Q: The target is the GAIN-B domain of rat adhesion G protein-coupled receptor L3.

Target sequence: DIVRENTDNIQLEVARLSTEGNLEDLKFPENTGHGSTIQLSANTLKQNGRNGEIRVAFVLYNNLGPYLSTENASMKLGTEAMSTNHSVIVNSPVITAAINKEFSNKVYLADPVVFTVKHIKQSEENFNPNCSFWSYSKRTMTGYWSTQGCRLLTTNKTHTTCSCNHLTNFAVLMAHVEVK

Starting nanobody sequence: QVQLVESGGGLVQAGDSLRLSCAASGRTLSKYSMGWFRQALGKEREFVAVILAYFGNTYYTDSVKGRFTISRDNAKNTVYLQMNSLKPEDTAVYYCARDNPDSRRPITTPDGMAYWGQGTQVTVSS

Structure prediction before any mutation:
Amino acid sequence: DIVRENTDNIQLEVARLSTEGNLEDLKFPENTGHGSTIQLSANTLKQNGRNGEIRVAFVLYNNLGPYLSTENASMKLGTEAMSTNHSVIVNSPVITAAINKEFSNKVYLADPVVFTVKHIKQSEENFNPNCSFWSYSKRTMTGYWSTQGCRLLTTNKTHTTCSCNHLTNFAVLMAHVEVK
Amino acid sequence: QVQLVESGGGLVQAGDSLRLSCAASGRTLSKYSMGWFRQALGKEREFVAVILAYFGNTYYTDSVKGRFTISRDNAKNTVYLQMNSLKPEDTAVYYCARDNPDSRRPITTPDGMAYWGQGTQVTVSS
């Protein structure tokens, strides 16, 4: 079964898939005319199945970034992002893939997840793209952006592609300066 | 360790096609991103094409889009660069490279790569 919801702010797909037959790699959203995607390998799906099936949720949040603090992100982005002329921005949608699993907060990724996101600001003043995820602790009610376990693969003026060895809420953060 | 051997270079005329091959020893190529870079005389080594690990997404520098195609054959542990509609500006030594997963640099830069072949010369005459 597949459930889809699309609004100006959110693209959502939720699927229940059998792991007992042929599984193929997933690319979400399947109708990708506008540039942000996330891919999960069939191996990852098979290794996280329960009772011969797996539940997968994909969410693309077009407008979530401004509501997630970039405090402390500069320490993760390196010293060039700390220039007095720079701000650190969330320069992409937040893209998420999730796999329902019993009690475990950990999802085993047989292969890294790969995501591509379209930049929000398409300015040449954007630099130092960082493949990031929102790290949140329910115990302390705090979160921050981290790059641990993520790798920058490619970037250009409009899109950045990343791989990560875990499955969370991803975005690309950038340093941004206004050119005068 | 990993050894990368390029072949298929040569002298051709503008408009011709050429296919480069990069044979790898040791490790399965599908687990690593692989790329082609080129270095013209007196210039820095520049990105040409890359094929990503696992899913096989491909990316190209703007000047070769539509003309060059990177592919790989995992059974032969080989990466290819099909170069069509060659131009004199494509003249360079072409290098095959395998990504450095520990690098913080993009795989579209030389610093993002861990292993390099010795290169094969491609010369395109007018």
């Amino acid at each position: 079964d597949i459930v889809r919801e699309n609004t100006d702010n959110i693209q959502l797909e939720v699927a229940r898939l059998s792991t007992e037959g042929n599984l193929e790699d997933l690319k979400f959203p399947e109708n990708t005319g506008h540039g942000s995607t996330i891919q999960l390998s069939a191996n990852t799906l098979k290794q996280n199945g329960r009772n011969g099936e797996i539940r997968v949720a994909f969410v693309l949040y077009n407008n979530l970034g401004p509501y997630l603090s970039t405090e402390n992100a500069s320490m993760k982005l390196g010293t060039e992002a700390m220039s007095t002329n720079h701000s650190v921005i969330v320069n992409s949608p937040v893209i998420t893939a999730a796999i329902n699993k019993e009690f475990s907060n950990k999802v085993y990724l047989a292969d890294p997840v790969v995501f591509t996101v379209k930049h929000i600001k398409q300015s040449e003043e954007n630099f130092n793209p960082n493949c990031s995820f929102w790290s949140y602790s329910k115990r302390t009610m705090t979160g921050y952006w981290s790059t641990q376990g993520c790798r920058l693969l490619t970037t250009n003026k409009t899109h950045t592609t990343c791989s990560c060895n875990h499955l969370t809420n991803f975005a690309v953060l950038m340093a941004h300066v206004e050119v005068k | 360790q990993v050894q990368l051997v390029e072949s298929g270079g040569g002298l051709v005329q503008a408009g011709d096609s050429l296919r480069l091959s990069c044979a790898a020893s040791g490790r399965t190529l599908s687990k690593y991103s692989m790329g082609w870079f080129r270095q013209a005389l007196g210039k820095e080594r520049e990105f040409v094409a890359v094929i990503l690990a696992y899913f096989g997404n491909t990316y190209y520098t703007d000047s070769v889009k539509g003309r060059f195609t990177i592919s790989r054959d995992n059974a032969k542990n080989t990466v290819y660069l099909q170069m069509n509609s060659l131009k004199p500006e494509d003249t360079a030594v072409y290098y095959c490279a395998r990504d450095n997963p520990d690098s913080r640099r993009p795989i579209t830069t030389p610093d993002g790569m861990a292993y390099w072949g010795q290169g094969t010369q491609v010369t395109v005459s007018s």

A: All structures and binding effects here are predicted, and none should be taken as an experimental result.

Q: Numbering the nanobody sequentially, what does Val50Ile + Phe55Val do in CDR2? Val50 has no stable target contact, while Phe55 lies against the target's Asp25, Gln39, Leu40, Ser41 and Val114.

A: Computed binding goes down. Ile50 makes no stable contact either, and Val55 reaches only the target's Asp111. The binder also loses hydrogen bonds from Asn57 to target Gln39 and from Ile107 to target Leu153. Valine may be too small to stand in for the ring, though Ile50 could contribute.

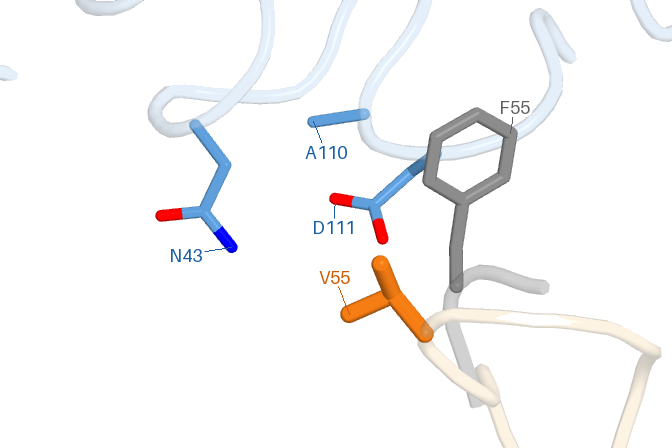
Phe55Val near target Asn43, Ala110 and Asp111, with the old binder laid onto the new pose, the old side chain gray, the new one orange and target residues blue. In every panel, a dashed line is a polar contact in that particular model; only those that persist from model to model count as bonds in the text.

Q: What about Phe55Glu + Arg104Lys? Phe55 covers that same patch, and Arg104 in CDR3 grazes the target's Lys76, Asn130 and Thr147.

A: This pair is expected to hurt. The pose shifts, and Lys104 makes only glancing contacts. Glu55 forms a backbone hydrogen bond with the target's Asp111 but brings two negative charges together, a plausible penalty.

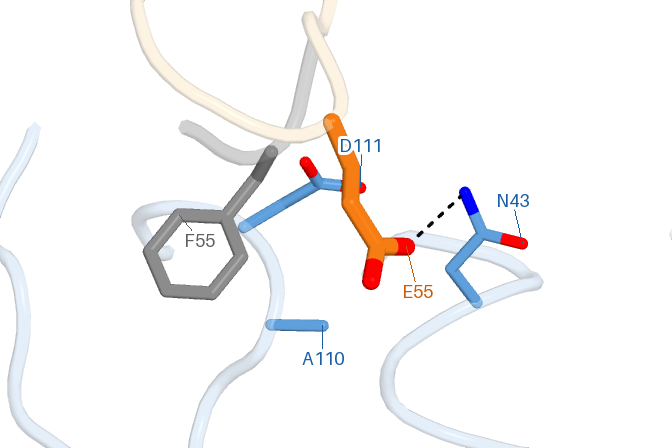
Phe55Glu near target Asn43, Ala110 and Asp111, with the old binder laid onto the new pose.

Q: How does Val50Met + Pro101Val fare? Val50 has no lasting contact, and Pro101 in CDR3 just brushes the target's Arg151.

A: Computed binding goes down sharply, and no reliable pose emerges. Such sparse contacts do not explain it. Proline may shape the loop, or methionine may disturb the nanobody's own packing.

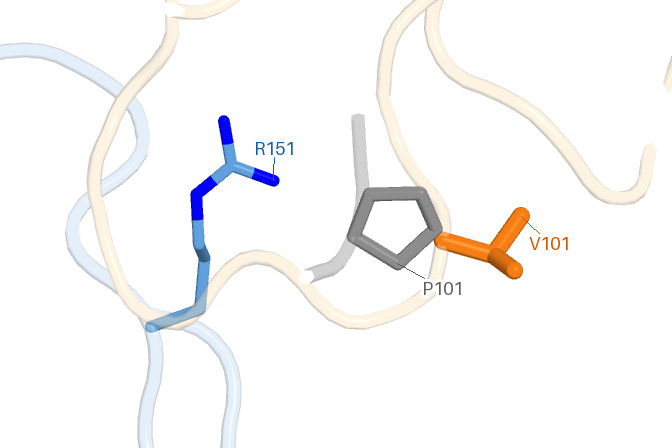
Pro101Val near target Arg151, with the variant laid onto the earlier design's pose.

Q: And Leu52Lys + Ile107Lys? Both old residues rest on the target's Leu153. Ile107 also bonds to it backbone to backbone and touches the neighboring Thr154.

A: These replacements are expected to hurt badly, leaving the pose uncertain. Two charged side chains probably suit the greasy leucine poorly, and the target's nearby Arg151 could repel them.

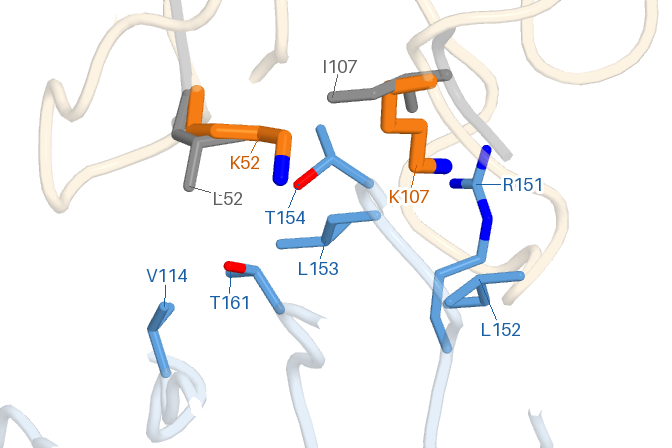
Leu52Lys + Ile107Lys around target Arg151, Leu152, Leu153 and Thr154, with the variant laid onto the earlier design's pose.

Q: What happens with Leu52Ile + Pro106Ile? Leu52 contacts the target's Leu153, and Pro106 in CDR3 its Leu152.

A: Computed binding stays about level, so the working design is still the starting one. Ile52 keeps its contact, Ile106 touches both leucines, and the binder's Tyr59 gains a hydrogen bond to target Thr116. This strand seems to accept similar hydrophobic side chains.

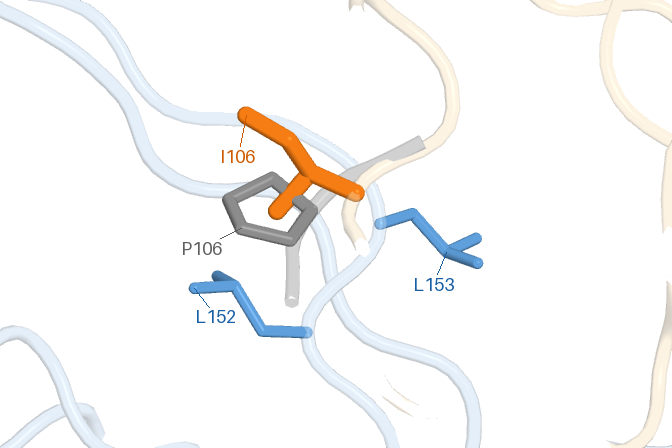
Pro106Ile beside target Leu152 and Leu153.

Q: What of Pro101Glu + Ser103Asp? Pro101 skims the target's Arg151, and Ser103 forms a backbone hydrogen bond with it.

A: A large drop in computed binding follows, with no dependable pose. Acids might seem natural partners for arginine, but the existing bond involves backbone, so loop shape may matter more than charge.

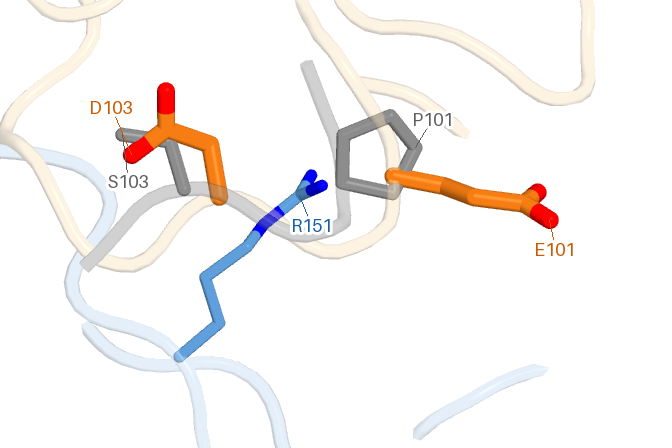
Pro101Glu + Ser103Asp near target Arg151.

Q: How about Arg104Tyr + Arg105Tyr? Arg104 lightly touches the target's Lys76, Asn130 and Thr147, while Arg105 has a backbone hydrogen bond with its Arg151.

A: This variant is expected to help and becomes the working design. Tyr104 settles against the target's Lys76, Leu77, Gly78 and Asn128, and Tyr105 keeps the backbone bond. The binder's Phe55 trades target Asp25, Gln39 and Leu40 for Asp111 and Pro112. Closer packing or less positive charge near the target's Lys76 and Arg151 could account for the gain.

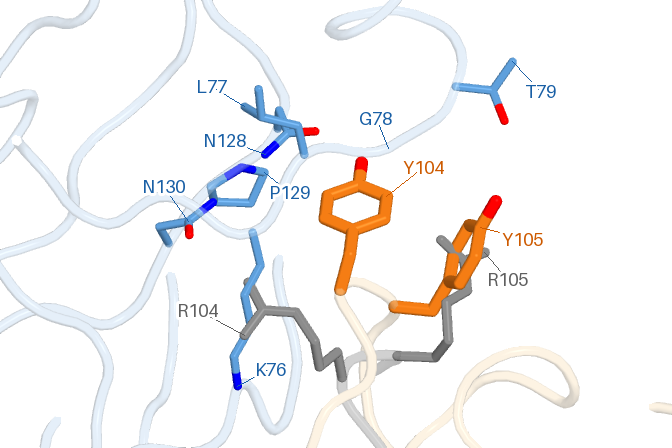
Arg104Tyr + Arg105Tyr near target Lys76, Leu77, Gly78 and Asn128.

Q: From there, what does Ser33Pro + Tyr104Arg do? Ser33 in CDR1 has no stable target contact, and Tyr104 lies on the target's Lys76, Leu77, Gly78 and Asn128.

A: Computed binding goes up, and the working design takes both replacements. Pro33 grazes the target's Leu153, Arg104 rests on its Lys76, Leu77 and Gly78, and the binder's Phe55 returns to its original patch. Proline may steady CDR1, though the two effects cannot be separated here. Position 104 apparently needs no aromatic ring.

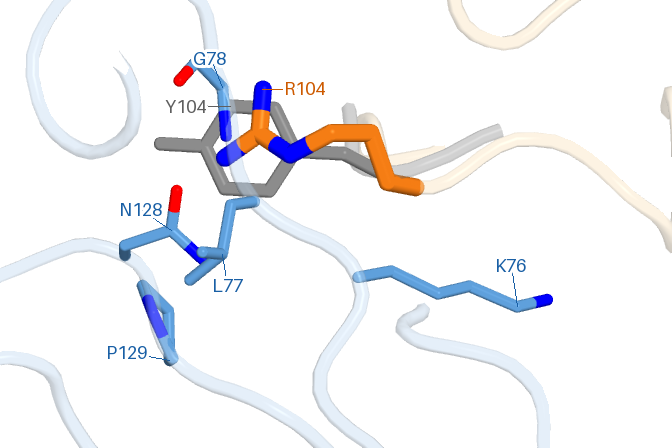
Tyr104Arg beside target Lys76, Leu77 and Gly78.

Q: What comes of Pro101Trp + Arg104Pro? Pro101 brushes the target's Arg151, and Arg104 sits against its Lys76, Leu77 and Gly78.

A: The pair is expected to hurt. Yet Trp101 touches the target's Gly149 and Arg151 and makes a backbone hydrogen bond with its Lys76, while Pro104 keeps the old contacts. The contacts do not explain the decline; moving a proline may strain the loop.

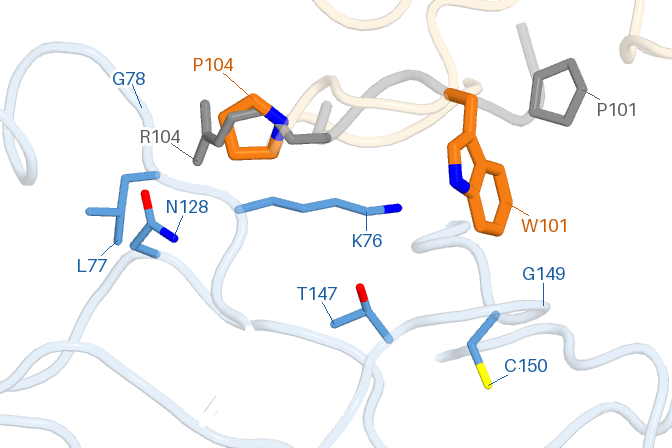
Pro101Trp + Arg104Pro near target Lys76, Leu77, Gly78 and Gly149.

Q: And Leu52Trp + Ser103Arg? Leu52 leans on the target's Leu153, and Ser103 has its backbone bond with the target's Arg151.

A: Computed binding goes down steeply, and the binder cannot be placed with confidence. Both new side chains are much larger, so crowding is a likely cause, though either could be responsible.

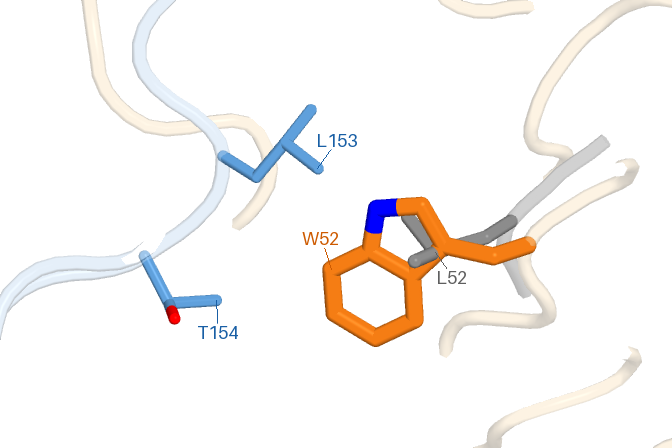
Leu52Trp near target Leu153 and Thr154.

Q: What does Leu52Val + Gly112Pro do? Leu52 touches the target's Leu153, and Gly112 in CDR3 has a backbone hydrogen bond with its Arg151.

A: It is expected to hurt. Val52 still reaches the leucine, but Pro112 has no stable target contact. Proline lacks an amide hydrogen and restricts the backbone, which may explain the lost bond. The shorter valine could also play a part.

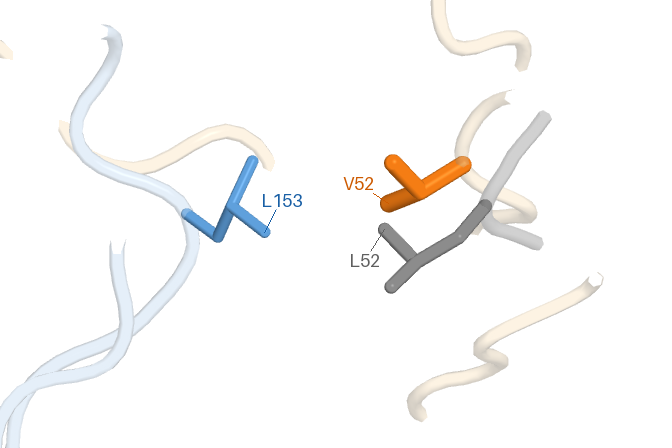
Leu52Val beside target Leu153.

Q: How does Asn100Lys + Ser103Pro turn out? Both old CDR3 residues form backbone hydrogen bonds with the target's Arg151.

A: Computed binding goes down a long way. Lys100 keeps its bond, while Pro103 loses its own and touches the target's Lys76. The missing bond and a positive charge beside the arginine are both plausible costs.

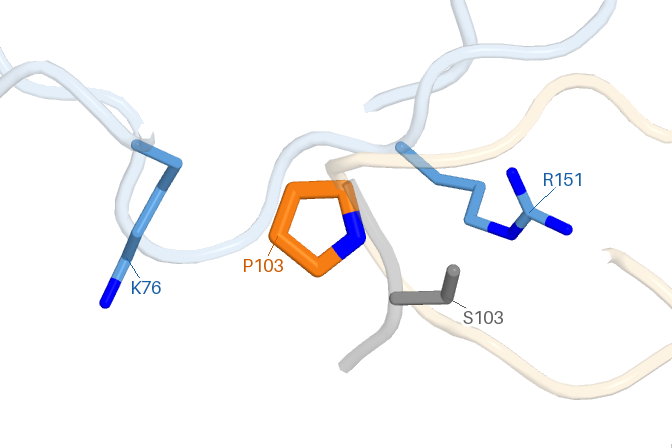
Ser103Pro near target Lys76 and Arg151.

Q: What about Phe55His + Tyr105Asp? Phe55 covers the target's Asp25, Gln39, Leu40, Ser41 and Val114, and Tyr105 has a backbone bond with its Arg151.

A: Little difference is expected, and the working design stands. His55 leaves the patch for a backbone hydrogen bond with the target's Asp111, and Asp105 keeps the bond to Arg151. That bond evidently survives very different side chains. Histidine may be an adequate ring at 55, or the two replacements may offset each other.

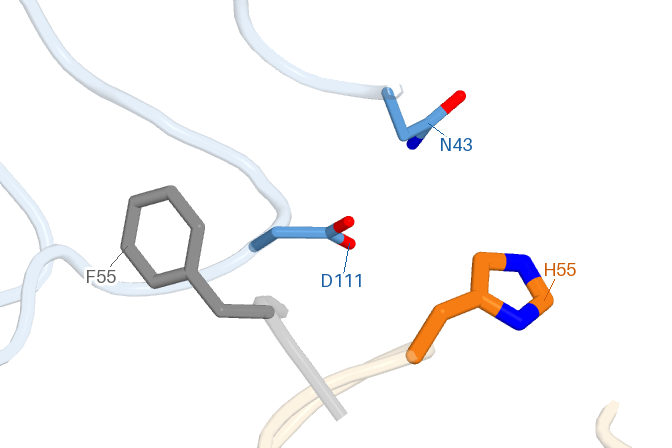
Phe55His near target Asn43 and Asp111, with the old binder laid onto the new pose.

Q: And Tyr105Arg + Ile107Asn? Tyr105 bonds through backbone with the target's Arg151, while Ile107 rests on its Leu153 and pairs with that residue's backbone.

A: This is expected to hurt severely, and no trustworthy pose remains. The starting design had a pose with Arg105, so suspicion falls more on polar Asn107 facing the leucine, though neither replacement is isolated.

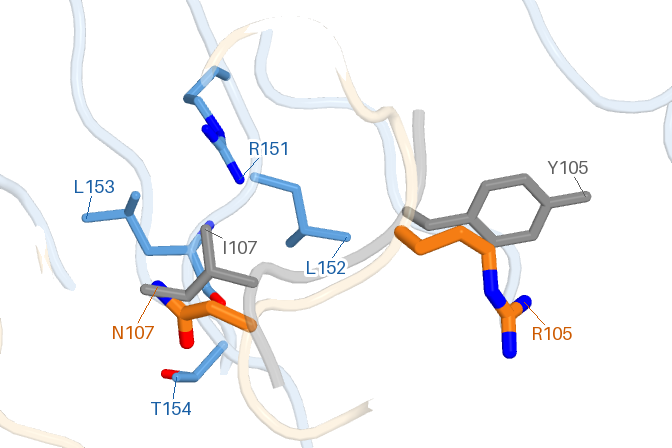
Tyr105Arg + Ile107Asn near target Arg151, Leu152, Leu153 and Thr154.

Q: What happens with Pro33Tyr + Tyr105Arg? Pro33 grazes the target's Leu153, and Tyr105 has the backbone bond with its Arg151.

A: Again computed binding goes down sharply, without a credible pose. Tyrosine may be too bulky at 33, and restoring the positive charge at 105 may add to the cost.

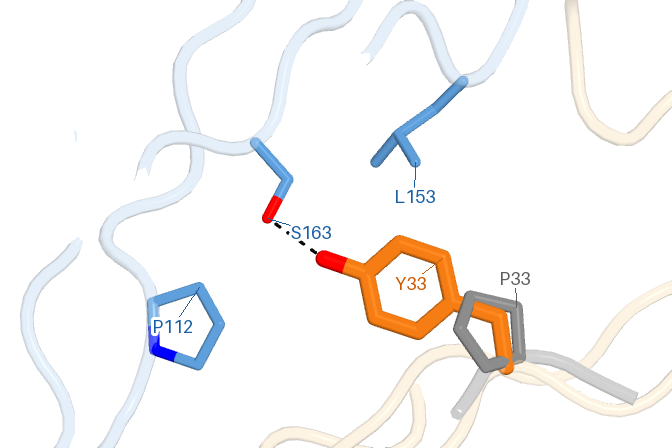
Pro33Tyr near target Pro112, Leu153 and Ser163.

Q: Which design is best overall?

A: The working design, which differs from the start by Ser33Pro + Arg105Tyr. Its predicted binding is far better, with moderate confidence in the interface, where the binder's Asp99 forms a salt bridge with target Arg151.

Final sequence: QVQLVESGGGLVQAGDSLRLSCAASGRTLSKYPMGWFRQALGKEREFVAVILAYFGNTYYTDSVKGRFTISRDNAKNTVYLQMNSLKPEDTAVYYCARDNPDSRYPITTPDGMAYWGQGTQVTVSS

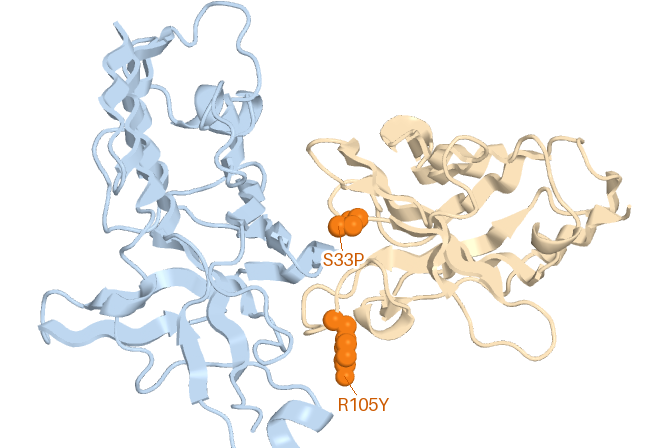
The final complex, with the target pale blue, the binder pale orange and side chains that differ from the start as orange spheres.

Q: What does this target want from a binder?

A: The predictions favor a CDR3 that follows the target's strand from Arg151 to Thr154. Binder positions 100, 103, 105 and 112 make backbone bonds with Arg151, which argues for preserving the loop's shape with Asn100, Pro101, Ser103 and Gly112, alongside Asp99. Tyrosine is favored at 105, and aspartate may be tolerated.

The target's Leu152 and Leu153 appear to want medium-sized hydrophobic partners at binder positions 52, 106 and 107, with compact Pro33 nearby. In CDR2, the predictions favor keeping Tyr54 against target Asp111 and Pro112, and a ring at 55. Arginine or tyrosine at 104 can cover the target's Lys76 to Gly78.

They disfavor variants with charged or polar residues facing Leu153, bulky rings at 33 or 52, valine or glutamate at 55, or a replacement at 101, 103 or 112. Because every variant carries two replacements, these preferences for single positions remain inferences.